The binder covered a patch of a bacterial chemotaxis phosphatase CheX-like domain-containing protein where several helices meet their adjoining loops. This surface mixes exposed hydrophobic side chains with polar and acidic ones, and the binder, an 87-residue helical miniprotein, lay across it using its second and third helices. All structures and outcomes described here came from a structural model, so they are plausible predictions that no experiment has verified.

Target sequence: MNSADYKQLLKKAIIETIENLAFIQLIEAEDPRAFDSGPGYSQDMLSVYMPVKSEYGILIMSASNAILKETARNIFALEPDAEIGENVINDTVSELLNTVSGQFMRSLTPKDEFYELGLPVVGTFDLSNVNGESVSCAFETEHGDKLFISYIRISK

Starting binder sequence: SREEELERRIEILLERIDELDELERDPSPESTEELREFARDAQKVQREILKEGLKELFREEARRLVEAIRRVLRILRRRRREEERRQ

Predicted complex (target, then binder):
Amino acid sequence: MNSADYKQLLKKAIIETIENLAFIQLIEAEDPRAFDSGPGYSQDMLSVYMPVKSEYGILIMSASNAILKETARNIFALEPDAEIGENVINDTVSELLNTVSGQFMRSLTPKDEFYELGLPVVGTFDLSNVNGESVSCAFETEHGDKLFISYIRISK
Amino acid sequence: SREEELERRIEILLERIDELDELERDPSPESTEELREFARDAQKVQREILKEGLKELFREEARRLVEAIRRVLRILRRRRREEERRQ
Repeated sequence: MNSADYKQLLKKAIIETIENLAFIQLIEAEDPRAFDSGPGYSQDMLSVYMPVKSEYGILIMSASNAILKETARNIFALEPDAEIGENVINDTVSELLNTVSGQFMRSLTPKDEFYELGLPVVGTFDLSNVNGESVSCAFETEHGDKLFISYIRISK
Repeated sequence: SREEELERRIEILLERIDELDELERDPSPESTEELREFARDAQKVQREILKEGLKELFREEARRLVEAIRRVLRILRRRRREEERRQ
């Protein structure tokens, strides 16, 4: 499977997850970072990562606070004016990546094979010593809120 | 199997959809909490469907759940606005 195929499957997984859980329409944006897991794209972004153990890979996602708040309201059926604390935001981004990763890996994996995922970790993944091939997708909402996702297969 | 367990949970939620009209007409706090709990339960099942890559297997059921979740969230927003106007 080539990089374009990985990118298409990753794009489908994130769009379907966000649309079905958060009811947010994502519009693909241009992103010059072909393998970027970036430190955060602005101070209103939160990052999360998780290992894909069966492929020696890592999924990395960053999302604006606005996207995460709206997702939390919809996933947890919160009142529109509810205060959304850091713990709820962290749970939301973790559940979001957990869902995306499962959908992505199922689409990559033949029906008679298994895949193995680790647990999501809120924070930035350190890429300083990472060697591998990557694919990345960038998105915006109609309000200009941003979401980035990357998949990196790490060389051992 | 996980598919059989999920199918059973979906079936229960789909039956609860039939009750949404009655819950929408009842503005009580109890009805509001039942609507909220439905939305949470349905979202949990929807996350499981997506995470396990089972959207194709449960395509019609997932569509109905998404529509029901959107409806319930709309009802809850409307009720919150009405409470705010009374204060």

From the binder's second helix, Arg40 rested on target Phe76, while Gln43, Arg47, Leu50 and Lys51 lined a surface that included target Leu21, Ile75, Glu95 and Thr99. From the third, Val66, Ile69, Arg70 and Leu73 gathered around target Phe23, and Arg77, Arg80 and Glu84 ran alongside the target loop carrying Glu79, Pro80 and Asp81. Each trial altered the best design so far, called the parent sequence, and was compared with it.

The first trial changed binder glutamate 84 to lysine, and the variant was predicted to bind far better. Near the end of the third helix, Glu84 had held its negative charge close to that of target Asp81. Lysine formed a salt bridge with the same aspartate, so the gain probably came from turning a repulsion into an attraction. Lys84 became part of the parent sequence.

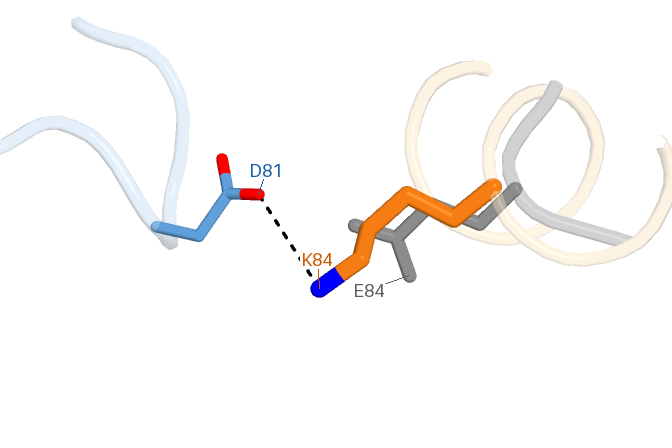
Glutamate 84 to lysine beside target Asp81, with the old side chain in gray, the new one in orange and target residues in blue. In every panel, a dashed line is a polar contact in that particular model; the text goes by what most predictions agree on, which may be fewer bonds.

Trial 2 combined arginine 36 to glutamate with arginine 80 to isoleucine, a pair predicted to be strongly deleterious. Binder Arg36, on the second helix, had hydrogen-bonded to the backbone of target Ala77 and formed a salt bridge with Glu79. Binder Arg80 had paired with target Glu79 and Asp81 while lying against Pro80. The variant could not be placed reliably on the target. Stripping positive charge from beside an acidic loop was a likely cause, though the two mutations could not be judged separately.

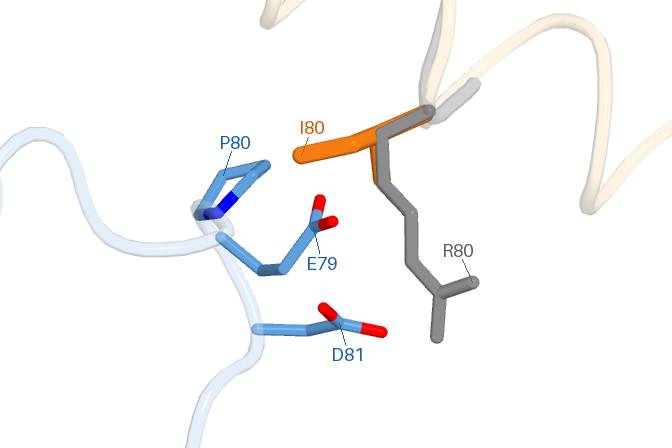
Arginine 80 to isoleucine near target Glu79, Pro80 and Asp81, with the variant overlaid on the parent's pose.

In trial 3, glycine 53 to leucine together with arginine 80 to aspartate gave a design predicted to bind far worse. Gly53, in a binder loop, had only grazed target Arg106, whereas Arg80 had engaged the acidic loop. The binder adopted a different pose, in which neither new residue kept a consistent hold on the target. Aspartate may have been repelled by target Glu79 and Asp81, but leucine could also have strained a loop that relied on glycine's flexibility.

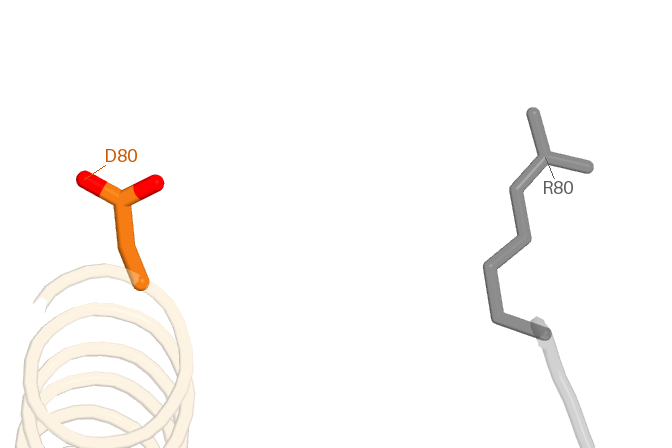
Arginine 80 to aspartate, with the parent overlaid on the variant's pose and no target residue near enough to draw.

Leucine 73 to glycine, in trial 4, was predicted to be deleterious. From the third helix, the leucine had nestled against target Phe23, Asn74 and Ala77, and glycine kept none of these contacts. Binder Arg77 also lost its salt bridge to target Glu70 and its hydrogen bond to Asn74. Binder Arg36 and Gln46 gained contacts with target Glu79 and Leu21, respectively, but these apparently did not make up for the lost packing and glycine's poor helix propensity.

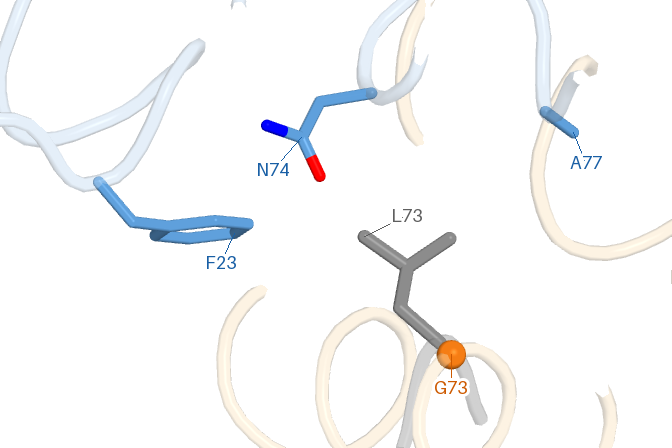
Leucine 73 to glycine, with target Phe23, Asn74 and Ala77.

Trial 5 changed arginine 70 to leucine and was predicted to bind far worse. This third-helix arginine had lain against target Phe23, and without it the model found no convincing arrangement of the complex. Leucine might seem a natural partner for an aromatic ring, but arginine reaches farther and can offer a cation–π interaction. Either property may have mattered, although the contact alone did not establish why the effect was so large.

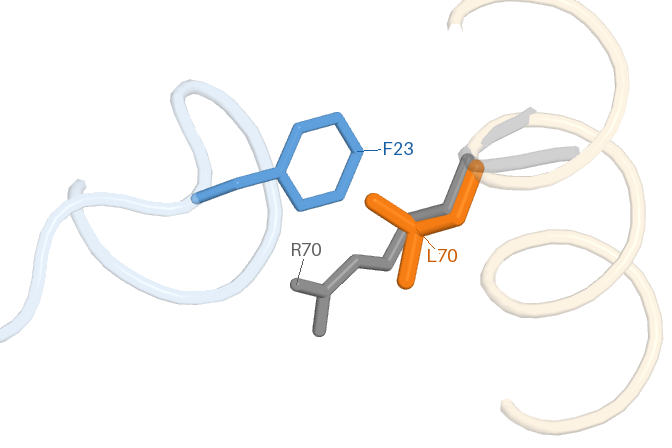
Arginine 70 to leucine beside target Phe23, with the variant overlaid on the parent's pose.

Trial 6 paired arginine 47 to tyrosine with isoleucine 69 to methionine, and the prediction was again for much worse binding. On the second helix, Arg47 had touched target Leu21 and formed a salt bridge with Glu95; on the third, Ile69 had contacted target Phe23. The variant's position on the target was uncertain. Tyrosine could not supply the charge for that bridge, but the more flexible methionine may have contributed too.

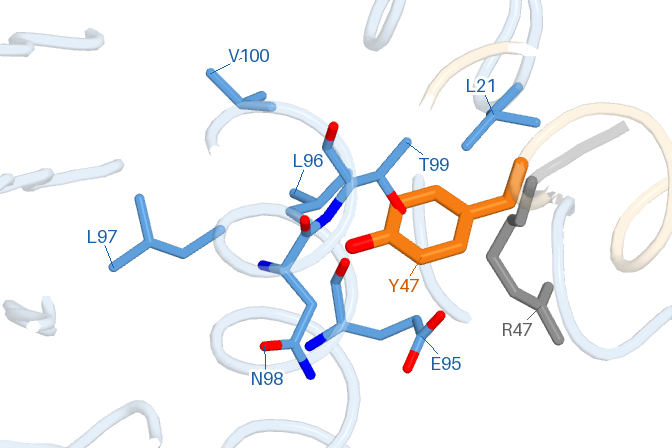
Arginine 47 to tyrosine near target Leu21, Glu95 and Thr99, with the variant overlaid on the parent's pose.

For trial 7, leucine 50 to alanine, the predicted effect was strongly deleterious. Leu50 had projected from the binder's second helix onto target Leu21 and Thr99, and the alanine variant had no dependable binding mode. Since alanine suits helices well, the likelier problem was that its lone methyl group left this hydrophobic spot uncovered.

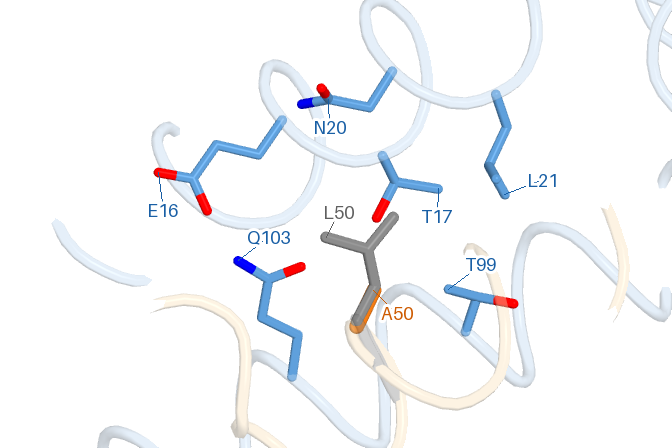
Leucine 50 to alanine near target Leu21, Thr99 and Gln103, with the variant overlaid on the parent's pose.

Trial 8 changed leucine 50 to glutamine, which was also predicted to bind far worse. The model could not settle on a placement for the binder. Glutamine is close to leucine in size but would bring a polar amide up against target Leu21, suggesting that the site needed nonpolar character as well as volume.

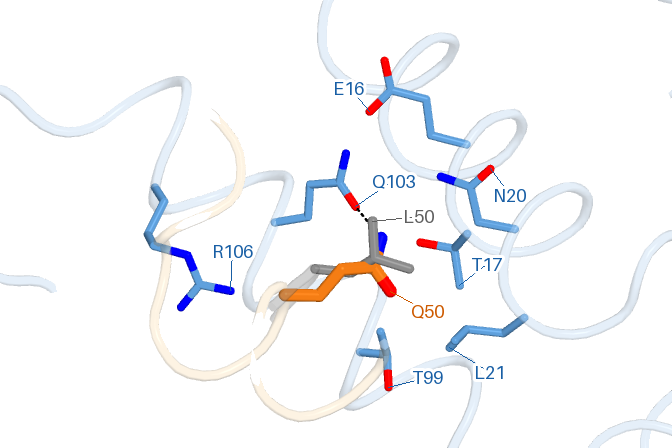
Glutamine in place of leucine 50, among target Glu16, Leu21, Thr99 and Gln103.

Glutamine 43 to leucine, the mutation in trial 9, was predicted to be highly deleterious. This second-helix glutamine had hydrogen-bonded to the backbone of target Leu21 and Asn74 while resting against Ile75. With leucine there, no trustworthy complex emerged. Despite the hydrophobic neighbors, the amide was probably what counted, because leucine would cover those backbone groups without satisfying them.

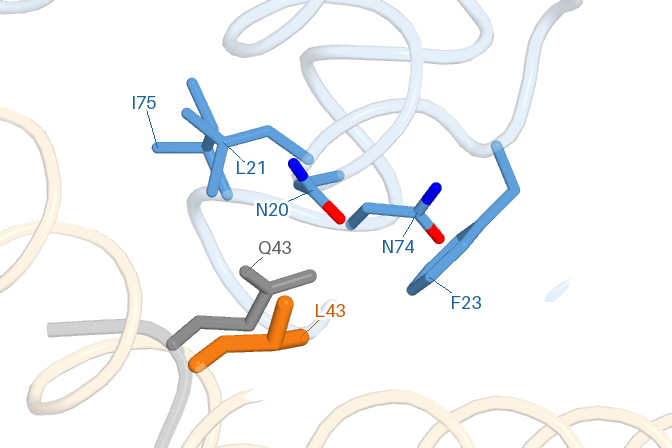
Glutamine 43 to leucine, with target Leu21, Asn74 and Ile75.

In trial 10, leucine 50 to serine was predicted to make binding much worse. The leucine's contacts with target Leu21 and Thr99 gave way to an ill-defined interface. Serine is both small and polar, so the result agreed with the reading from alanine and glutamine that this position needed a sizable hydrophobic side chain.

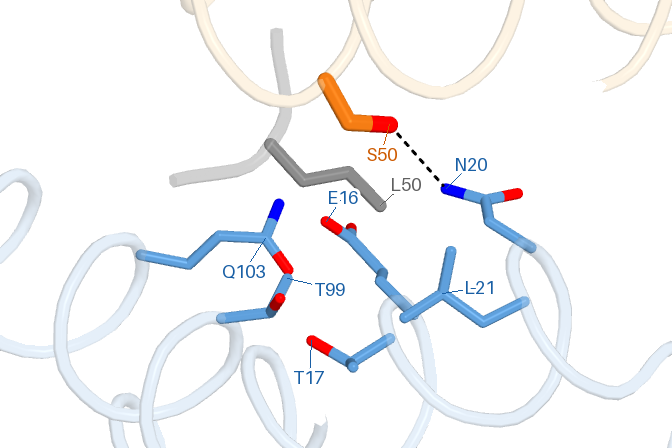
Leucine 50 to serine near target Leu21, Thr99 and Gln103.

Trial 11 changed arginine 77 to tyrosine, and the design was predicted to bind worse. From the third helix, the arginine had formed a salt bridge with target Glu70, hydrogen-bonded to Asn74 and leaned on Pro80. Tyrosine retained only the proline contact, while binder Arg47 picked up a contact with target Ile75. The ring thus seemed able to replace the arginine's packing but not its polar interactions.

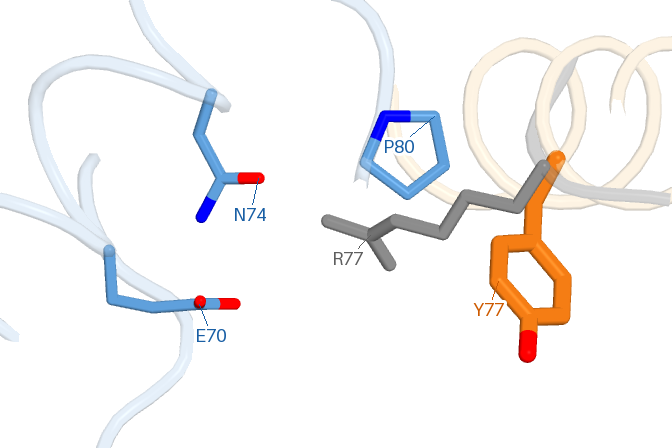
Arginine 77 to tyrosine, with target Glu70, Asn74 and Pro80.

A large deleterious effect was predicted for arginine 47 to tryptophan in trial 12. The arginine had lain against target Leu21 and paired with Glu95, and the tryptophan variant could not be positioned with any confidence. Unlike the earlier tyrosine, this mutation came alone, showing that a change here was enough for a large predicted loss. The missing charge, the bulk of the rigid ring, or both could have been responsible.

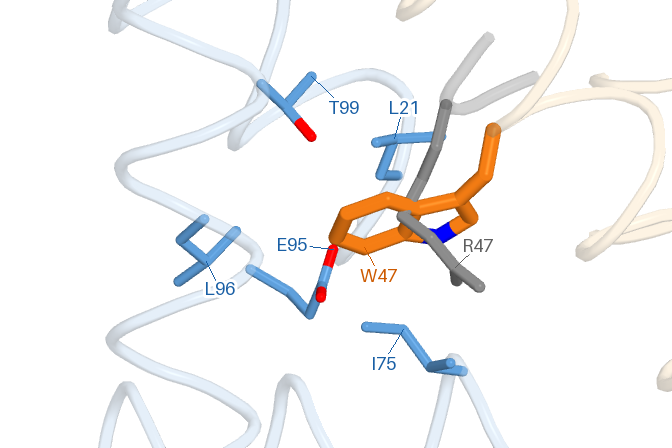
Arginine 47 to tryptophan, with target Leu21, Ile75, Glu95 and Thr99.

Trial 13 changed arginine 80 to glutamate, giving a variant predicted to bind far worse. A negative charge replaced the side chain that had paired with target Glu79 and Asp81, and the binder's placement became unreliable. Together with the isoleucine and aspartate variants, which had carried other mutations, this suggested that the acidic loop favored a positive charge at binder position 80.

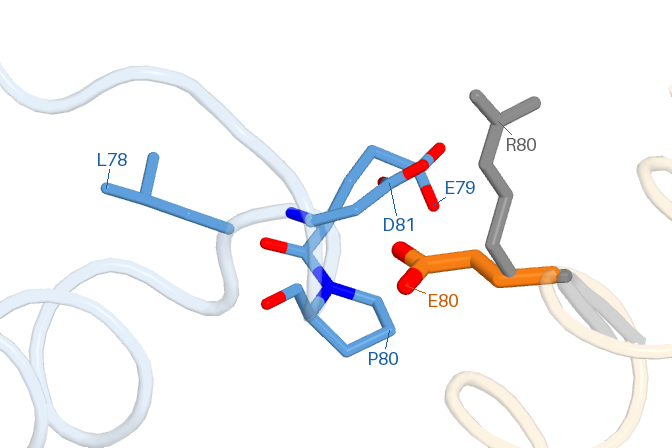
Arginine 80 to glutamate near target Glu79, Pro80 and Asp81, with the variant overlaid on the parent's pose.

Lysine 51 to arginine, in trial 14, was predicted to be beneficial. Both side chains reached from the end of the second helix to target Asn98 and Thr99, and binder Arg47 lost its packing against target Glu95 while keeping the salt bridge. The contacts therefore did not explain the gain, though arginine's broad guanidinium group may have fitted this polar surface better. Arg51 was carried forward in the parent sequence.

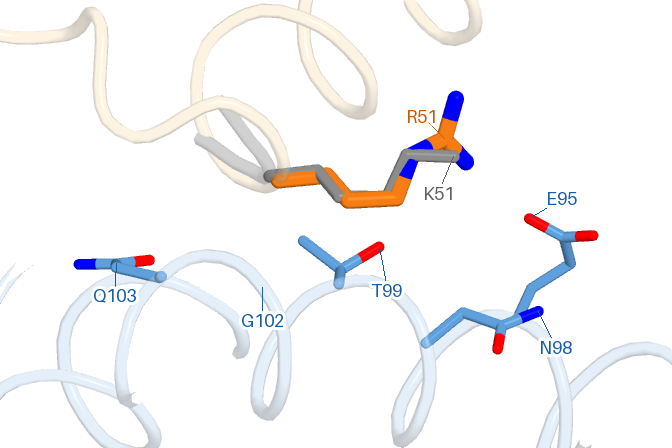
Lysine 51 to arginine, with target Glu95, Asn98, Thr99 and Gln103.

Trial 15 changed the new arginine 51 to glutamate, and this was predicted to bind far worse. Glutamate still touched target Asn98 and Thr99, so there was no lost partner to account for the result. Charge offered a possible explanation, since target Glu95 lay nearby and both lysine and arginine had fared better than the acid.

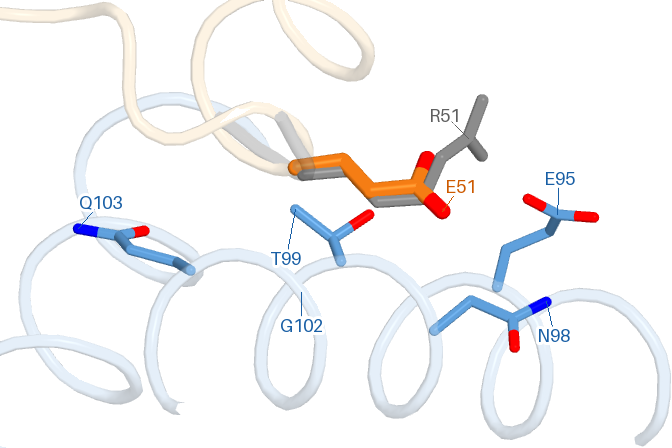
Arginine 51 to glutamate near target Glu95, Asn98 and Thr99.

In trial 16, arginine 47 to lysine with lysine 55 to glutamine was predicted to bind better. Binder Lys47 preserved the contact with target Leu21 and the salt bridge to Glu95, and also reached Thr99. In the binder's loop, Gln55 hydrogen-bonded to target Glu16, where the lysine had made a salt bridge. Binder Leu50 traded its contact with target Thr99 for one with Glu16, and binder Arg77 lost its bridge to target Glu70. Unlike the aromatics, lysine kept position 47 flexible and positive, but neither mutation could be credited alone. Both entered the parent sequence.

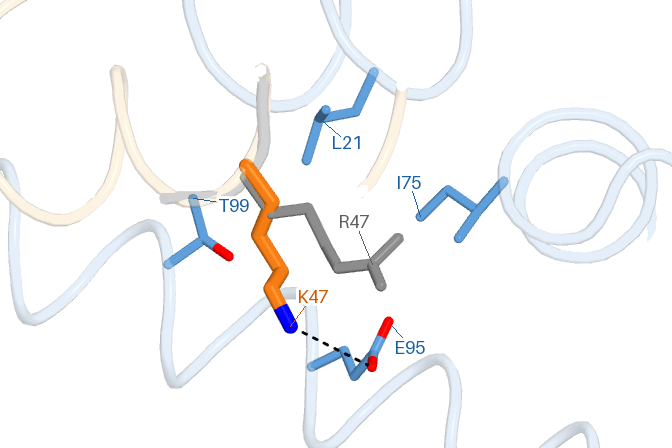
Arginine 47 to lysine, with target Leu21, Ile75, Glu95 and Thr99.

Trial 17, glutamine 46 to tyrosine, was predicted to be severely deleterious. This second-helix glutamine had only brushed target Leu21, yet the variant had no well-defined place on the target. So faint a contact hardly explained the loss; perhaps there was too little room between the proteins for an aromatic ring.

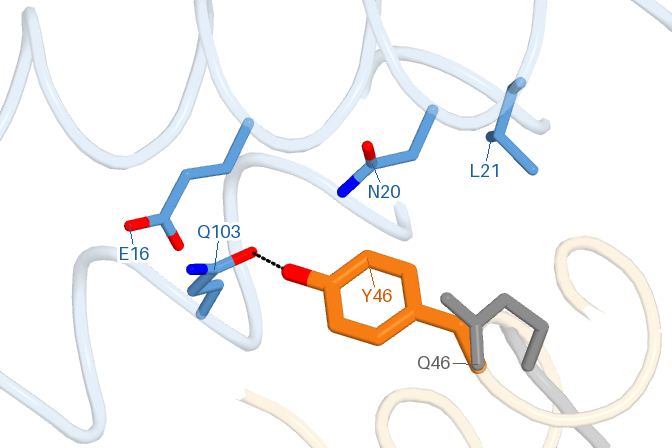
Glutamine 46 to tyrosine near target Glu16, Asn20, Leu21 and Gln103.

The best design overall was the one from trial 16, carrying arginine 47 to lysine, lysine 51 to arginine, lysine 55 to glutamine and glutamate 84 to lysine. It was predicted to bind far better than the starting design, with a confidently modelled interface.

Final binder sequence: SREEELERRIEILLERIDELDELERDPSPESTEELREFARDAQKVQKEILREGLQELFREEARRLVEAIRRVLRILRRRRREEKRRQ

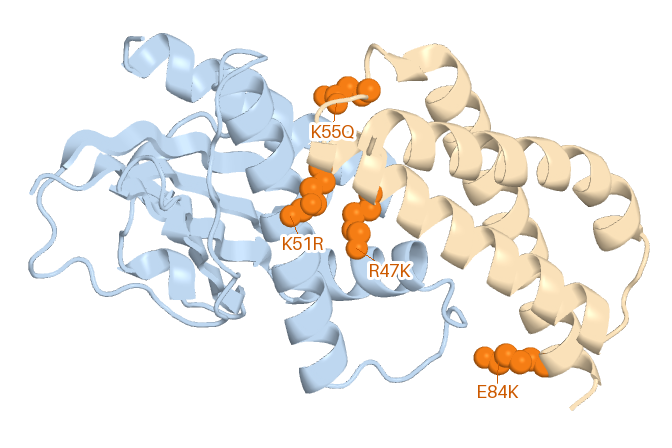
The final complex, with the target in pale blue, the binder in pale orange and the side chains that differ from the start as orange spheres.

Against this target, the predictions favored hydrophobic contacts flanked by positive charge. On the binder, they favored leucine at position 50 against target Leu21, leucine at 73 and arginine at 70 against Phe23, and glutamine at 43 to hydrogen-bond with the target backbone. Binder positions 80 and 84 did best with basic side chains facing the target's Glu79–Asp81 loop, and position 47 with a flexible, basic one reaching target Glu95. Arginine was preferred at binder position 51, beside target Asn98 and Thr99, and at 77, beside Asn74 and Pro80. Binder Arg36, Arg40, Gln55, Val66 and Ile69 completed the interface, though none was tested alone.

The predictions argued against acidic residues at binder positions 51, 80 and 84, small or polar ones at 50, glycine at 73, leucine at 43 or 70, and the aromatic rings tried at 46, 47 and 77.